# Editing a minibinder against UPF0102 protein DRH79_02240

Our target is UPF0102 protein DRH79_02240, from a Cloacimonadota bacterium.

Target sequence: MNLEHNKRLGQSGEDSAVDFLLSNGYKIITRNYHSAYGEIDIIALKDDTIVFIEVKTRSSNTEAALNSVSVSKQTKLTKTASIFLSQHTSYEQLATRFDVISIIHKSNRQQLNHLKDAF

Starting binder: MSLVFIDLDRGIMVDLDNIEEKSDAQLEVLMEFFAEWDFDDSDYSEEQLAEINSAYAEAYRLLEERRRRRAA

This is the structural model for those sequences.
């Protein structure tokens, strides 16, 4: 098995999350947005709501920590989201939401769970 | 809260909503997941497991119904 093609689990998971969001009427604003405080995996727009999305991927069912985002990570995501909004003032009046997309990846199959308003 | 199943080889992504509107290929992906995927209770809520069980029964019945109509 070619590791470059078949074991980029994190990238494959994020790509699947993007495909899922597009299929559900989201517009992808940007991916891998960086600030001095941290990084947001996906920033999307739906129904006048800006959605900041953390993607979590694991390779087995027994690696359960699917829905939790540590308080430290939540703080970093919130600060990074604030910077994004300050740099894109056209979005500042919209509602905001933080979501988690959790993906279990086994071989060529994935099970995706979308947790809206996760924190 | 939506459960979605993805078969990367076939490029099929399928959820558990509106089972009756899904194609045979989508239903087959679901049935293969239900047969092979480990739905350990620790990874899924009671509500999610109930949704999976309901979808399995509906998908199975629907595939059988469609097979009978084609055979007639």
């Amino acid at each position: 098995m070619n590791l470059e093609h078949n074991k980029r689990l994190g990238q494959s998971g994020e790509d699947s999350a993007v495909d899922f969001l597009l299929s559900n009427g989201y517009k992808i604003i940007t991916r891998n947005y960086h600030s001095a405080y941290g990084e947001i995996d996906i920033i999307a727009l739906k129904d006048d709501t800006i959605v900041f999305i953390e993607v979590k991927t694991r390779s087995s069912n027994t690696e359960a920590a699917l829905n939790s985002v540590s308080v430290s990570k939540q703080t970093k995501l919130t600060k990074t989201a604030s910077i994004f909004l300050s740099q894109h003032t056209s979005y500042e009046q919209l509602a905001t939401r933080f979501d988690v997309i959790s993906i279990i990846h086994k071989s060529n199959r994935q099970q995706l769970n979308h947790l809206k308003d996760a924190f | 809260m939506s459960l979605v199943f993805i078969d990367l080889d076939r490029g099929i992504m399928v959820d558990l909503d509106n089972i009756e509107e899904k194609s045979d290929a989508q239903l087959e992906v679901l049935m293969e997941f239900f047969a092979e995927w480990d739905f350990d209770d620790s990874d899924y809520s009671e509500e999610q497991l109930a949704e999976i069980n309901s979808a399995y029964a509906e998908a199975y019945r629907l595939l059988e119904e469609r097979r009978r109509r084609r055979a007639a």

Every structure and binding outcome here is computed by a model, not measured.

## 1. F5M/E36D

We begin with F5M/E36D, which scores far below the starting design. Originally, Phe5 in the binder's first strand rests against target Gln111, and Glu36 in its first helix forms a salt bridge with target Arg109. The variant cannot be placed reliably on the target. Methionine lacks the flat ring and aspartate has less reach, so either edit could be responsible.

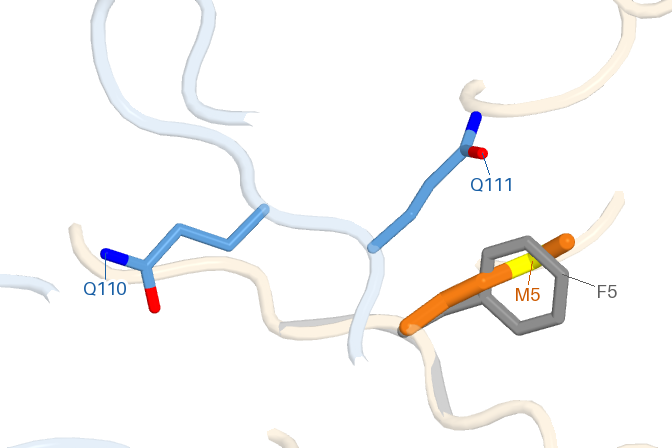
F5M beside target Gln110 and Gln111, with the old side chain gray, the new one orange and target residues blue. The close-ups each come from a single predicted structure, whose polar contacts are dashed; some don't hold up in repeat predictions, and the text doesn't count them.

## 2. F33Y

With F33Y, predicted affinity is lower than at the start. This helix position touches target Arg109 and Gln110 with either ring. Nearby, though, binder Trp37 loses contact with target Lys106 and Arg109, and binder Val4 with target Leu112. The added hydroxyl may disturb the surrounding fit.

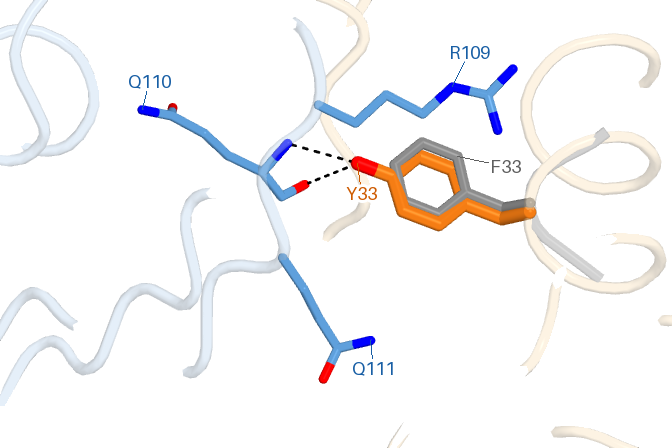
F33Y with target Arg109, Gln110 and Gln111.

## 3. D7K/D9H

D7K/D9H is predicted to bind far more weakly than the starting design. Binder Asp7, in the first strand, only grazes target Asn108, while Asp9 in the following loop hydrogen-bonds to it. The variant has no dependable pose. Losing two acids near a target segment carrying Lys106 and Arg109 could be unfavorable, but we cannot separate the edits.

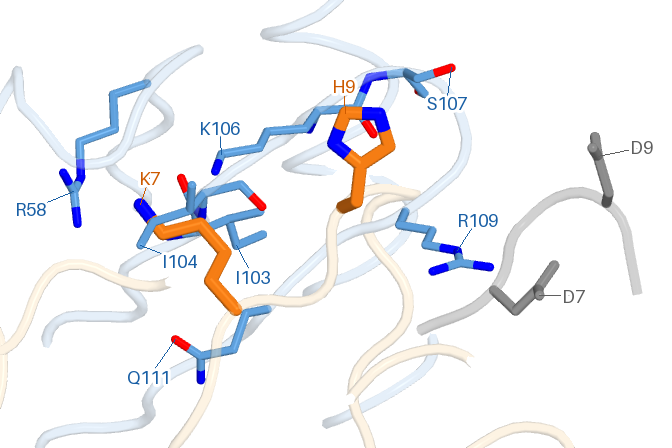
D7K/D9H laid onto the earlier pose, with target Arg58, Ile103, Ile104, Lys106, Ser107, Arg109 and Gln111.

## 4. F33Y/D43E

Next comes F33Y/D43E, which scores below the starting design. Tyr33 keeps target Arg109 but loses Gln110, and binder Trp37 loses both. In the binder's loop, Asp43 had a salt bridge with target Arg58; the longer Glu43 lies against target Asn61 instead. Since F33Y is unfavorable alone, the glutamate's own effect is unclear.

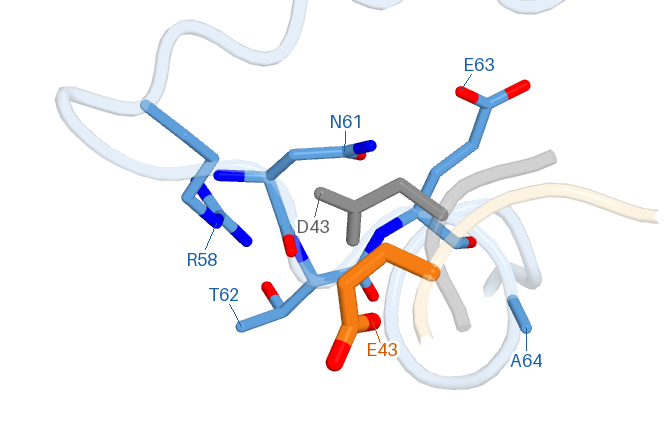
D43E with target Arg58, Asn61, Thr62, Glu63 and Ala64.

## 5. W37F

Predicted affinity is far lower for W37F than for the starting design. From a binder loop, Trp37 spans target Ile104, Lys106, Arg109, Gln110 and Gln111. With phenylalanine, the model finds no convincing arrangement. A broad indole suits the long side chains of lysine and arginine, and a single ring probably covers too little of them.

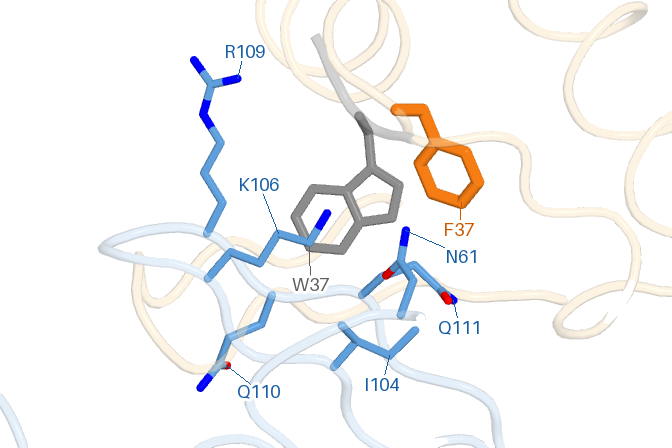
W37F laid onto the earlier pose, with target Asn61, Ile104, Lys106, Arg109, Gln110 and Gln111.

## 6. S2I

S2I scores below the starting design. Near the binder's N-terminus, both serine and isoleucine make a backbone hydrogen bond with target His114. Binder Met1 and Leu3 even gain contacts, with target Asn113 and Gln111 respectively, so the contacts do not explain the drop.

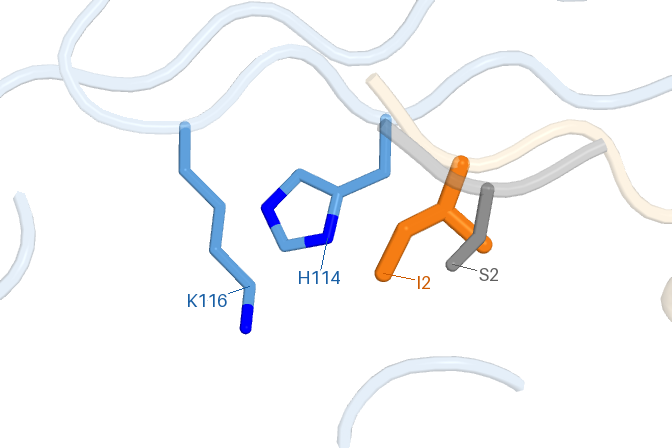
S2I with target His114 and Lys116.

## 7. Y44F

The Y44F variant is predicted to bind more weakly than the starting design. Tyr44, in a binder loop, both leans on target Gln111 and hydrogen-bonds to it. Phenylalanine removes only the hydroxyl, and the pose becomes uncertain, which suggests that this polar link matters.

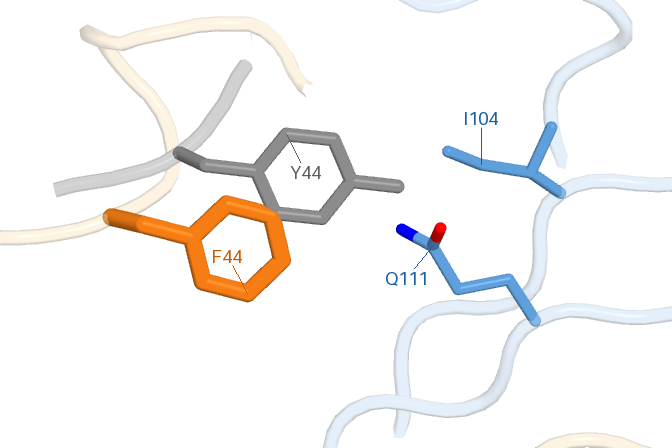
Y44F with target Ile104 and Gln111.

## 8. L3T/W37F

For L3T/W37F, predicted affinity is lower than at the start. Binder Leu3, just before the first strand, hardly reaches the target; Thr3 touches target Gln111 and hydrogen-bonds to Asn113. Phe37 retains only target Lys106 from the tryptophan's patch. The drop is smaller than with W37F alone, so threonine may partly compensate.

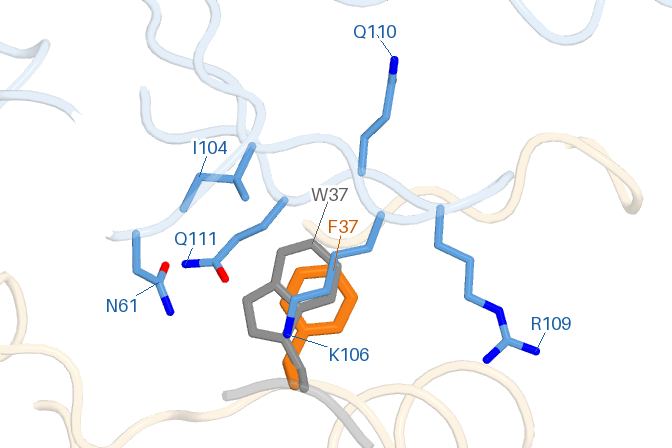
W37F with target Asn61, Ile104, Lys106, Arg109, Gln110 and Gln111.

## 9. L3R

L3R scores below the starting design. Where leucine made only glancing contact, arginine hydrogen-bonds to target Gln111 and Asn113. But binder Trp37 loses target Gln110 and Gln111, and binder Asp43 loses its salt bridge with target Arg58. The new bonds apparently come at the expense of the fit elsewhere.

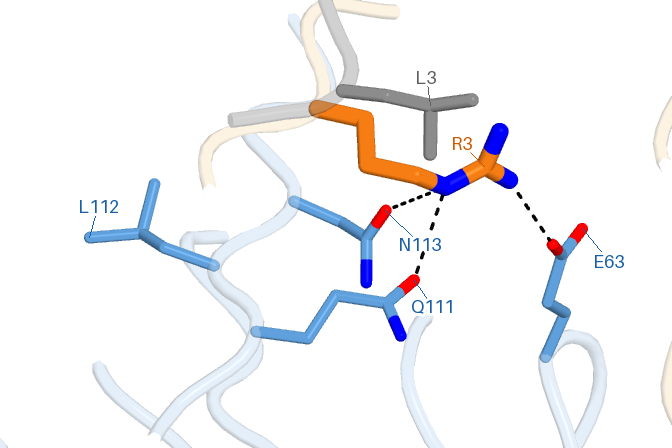
L3R with target Glu63, Gln111, Leu112 and Asn113.

## 10. D41K/S42Y

D41K/S42Y is predicted to bind more tightly than the starting design, and we carry both edits forward as the best design so far. Neither loop position had a lasting target contact. Now Tyr42 lies on target Ile104, while Lys41 sits near the like-charged target Lys106. Binder Phe33 gains target Gln111, although the binder's Glu32 and Asp43 lose their salt bridges. Covering a hydrophobic isoleucine with a ring is a plausible benefit, but neither edit is tested alone.

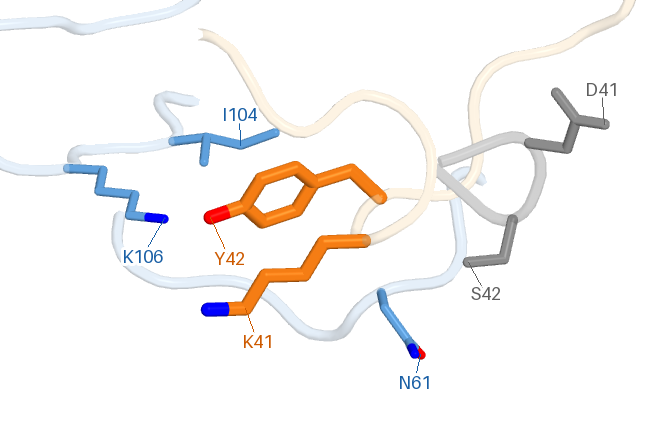
D41K/S42Y with target Asn61, Ile104 and Lys106, the old binder laid onto the new pose.

## 11. W37F

On this background, W37F scores far below the best design so far. Binder Trp37 was covering target Ile104, Lys106, Arg109 and Gln111, and its replacement again leaves no reliable pose. Tyr42 evidently cannot make up for the smaller ring.

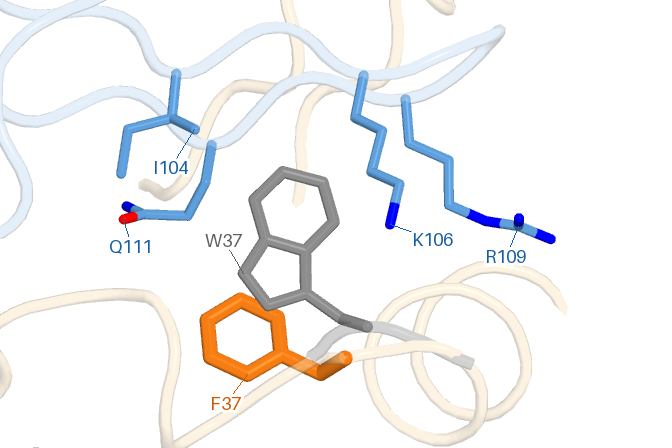
W37F laid onto the earlier pose, with target Ile104, Lys106, Arg109 and Gln111.

## 12. Y44F

Y44F has lower predicted affinity than the best design so far. This time we can see the ring still resting on target Gln111, without the hydrogen bond. Binder Phe33 also loses target Gln111, and binder Arg10 comes near the like-charged target Arg109. Both tests of this edit point to a useful hydroxyl.

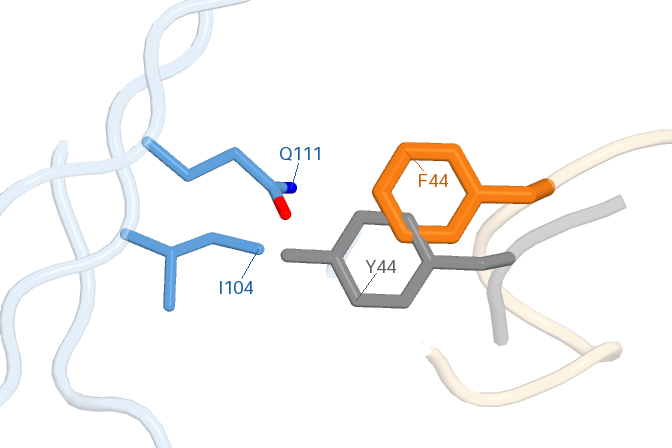
Y44F with target Ile104 and Gln111.

## 13. M1S/D9H

M1S/D9H scores about level with the best design so far, which we keep. Ser1 gives up methionine's contact with target Asn113, while binder Ser2 gains a hydrogen bond there. His9 still touches target Asn108 but without aspartate's hydrogen bond. That bond seems dispensable here, which casts suspicion on D7K in variant 3, though the background and accompanying edit differ.

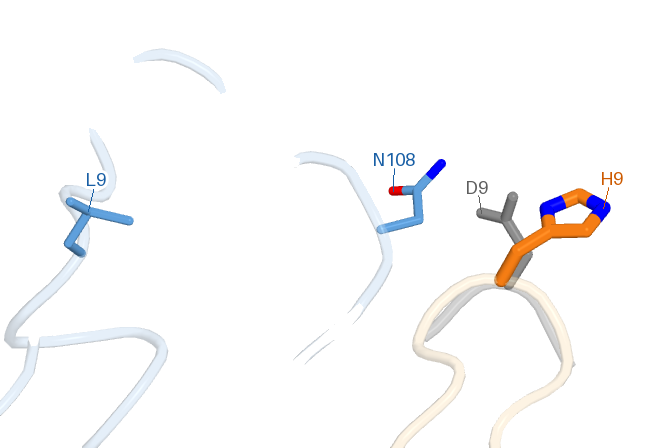
D9H with target Leu9 and Asn108.

## 14. K22T/W37Q

K22T/W37Q is predicted to bind far more weakly than the best design so far, and yields no trustworthy pose. Binder Lys22 is a loop residue with no regular target contact, whereas glutamine at 37 removes the ring covering target Ile104, Lys106, Arg109 and Gln111. Given the W37F results, losing tryptophan is the likelier cause, though it is not isolated here.

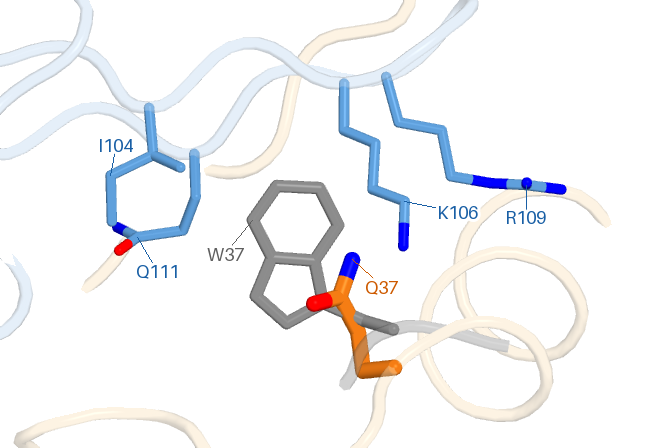
W37Q laid onto the earlier pose, with target Ile104, Lys106, Arg109 and Gln111.

## 15. F33Y

With F33Y, predicted affinity is far lower than for the best design so far. Binder Phe33 reaches target Arg109, Gln110 and Gln111; tyrosine keeps only Arg109, and binder Trp37 loses Gln111 too. Every variant with Tyr33 costs Trp37 some contact, suggesting that the hydroxyl interferes with how these rings settle together.

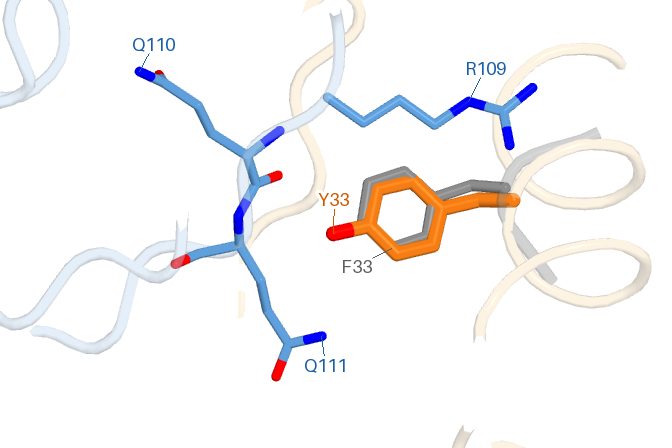
F33Y with target Arg109, Gln110 and Gln111.

## 16. I52R

I52R scores above the best design so far and is carried forward. Neither side chain at this position in the binder's second helix makes steady target contact. The pose shifts, however: binder Val4 gains a backbone hydrogen bond to target Gln111, and binder Glu32 regains its salt bridge with target Arg109, while binder Phe33 loses target Gln111. The effect is presumably indirect, and the contacts do not reveal how arginine causes it.

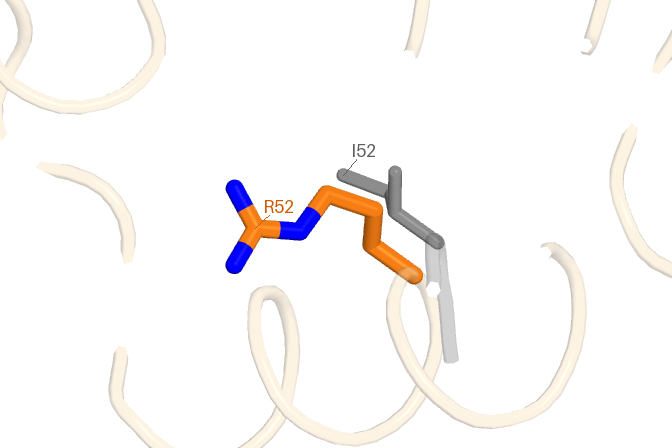
I52R, with no target residue close enough to be drawn.

## What this target wants

The best design overall carries D41K/S42Y/I52R. It has a confidently modelled interface and is predicted to bind far more tightly than the starting design.

Final binder: MSLVFIDLDRGIMVDLDNIEEKSDAQLEVLMEFFAEWDFDKYDYSEEQLAERNSAYAEAYRLLEERRRRRAA

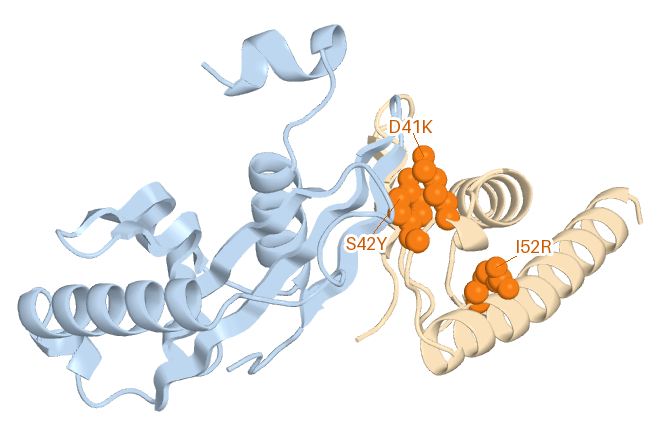
The final complex, with the target pale blue, the binder pale orange and side chains that differ from the start as orange spheres.

The predictions favor a binder that pairs a strand with the target's exposed strand edge. Binder Val4, Ile6 and Leu8 make backbone hydrogen bonds to target Leu112, Gln110 and Asn108, respectively, while binder Val4 and Met13 offer hydrophobic side chains to target Phe20. These positions are never edited, so their support is structural only.

The clearest preferences are for three binder aromatics: tryptophan at 37 across target Ile104, Lys106, Arg109 and Gln111; phenylalanine at 33 against target Arg109 and Gln110; and tyrosine at 44, hydrogen-bonded to target Gln111. The best design also places the acids Glu32 and Glu36 beside target Arg109, and Tyr42 on target Ile104. Tyr42 is favored in combination with Lys41, and Arg52 is favored without touching the target.

The predictions argue against shrinking binder residue 37, adding a hydroxyl at 33 or removing the one at 44. They also disfavor S2I, L3R and the pairs F5M/E36D and D7K/D9H. Extra contacts near the binder's N-terminus are not enough to raise predicted affinity, so check each edit for what it does to the aromatic patch.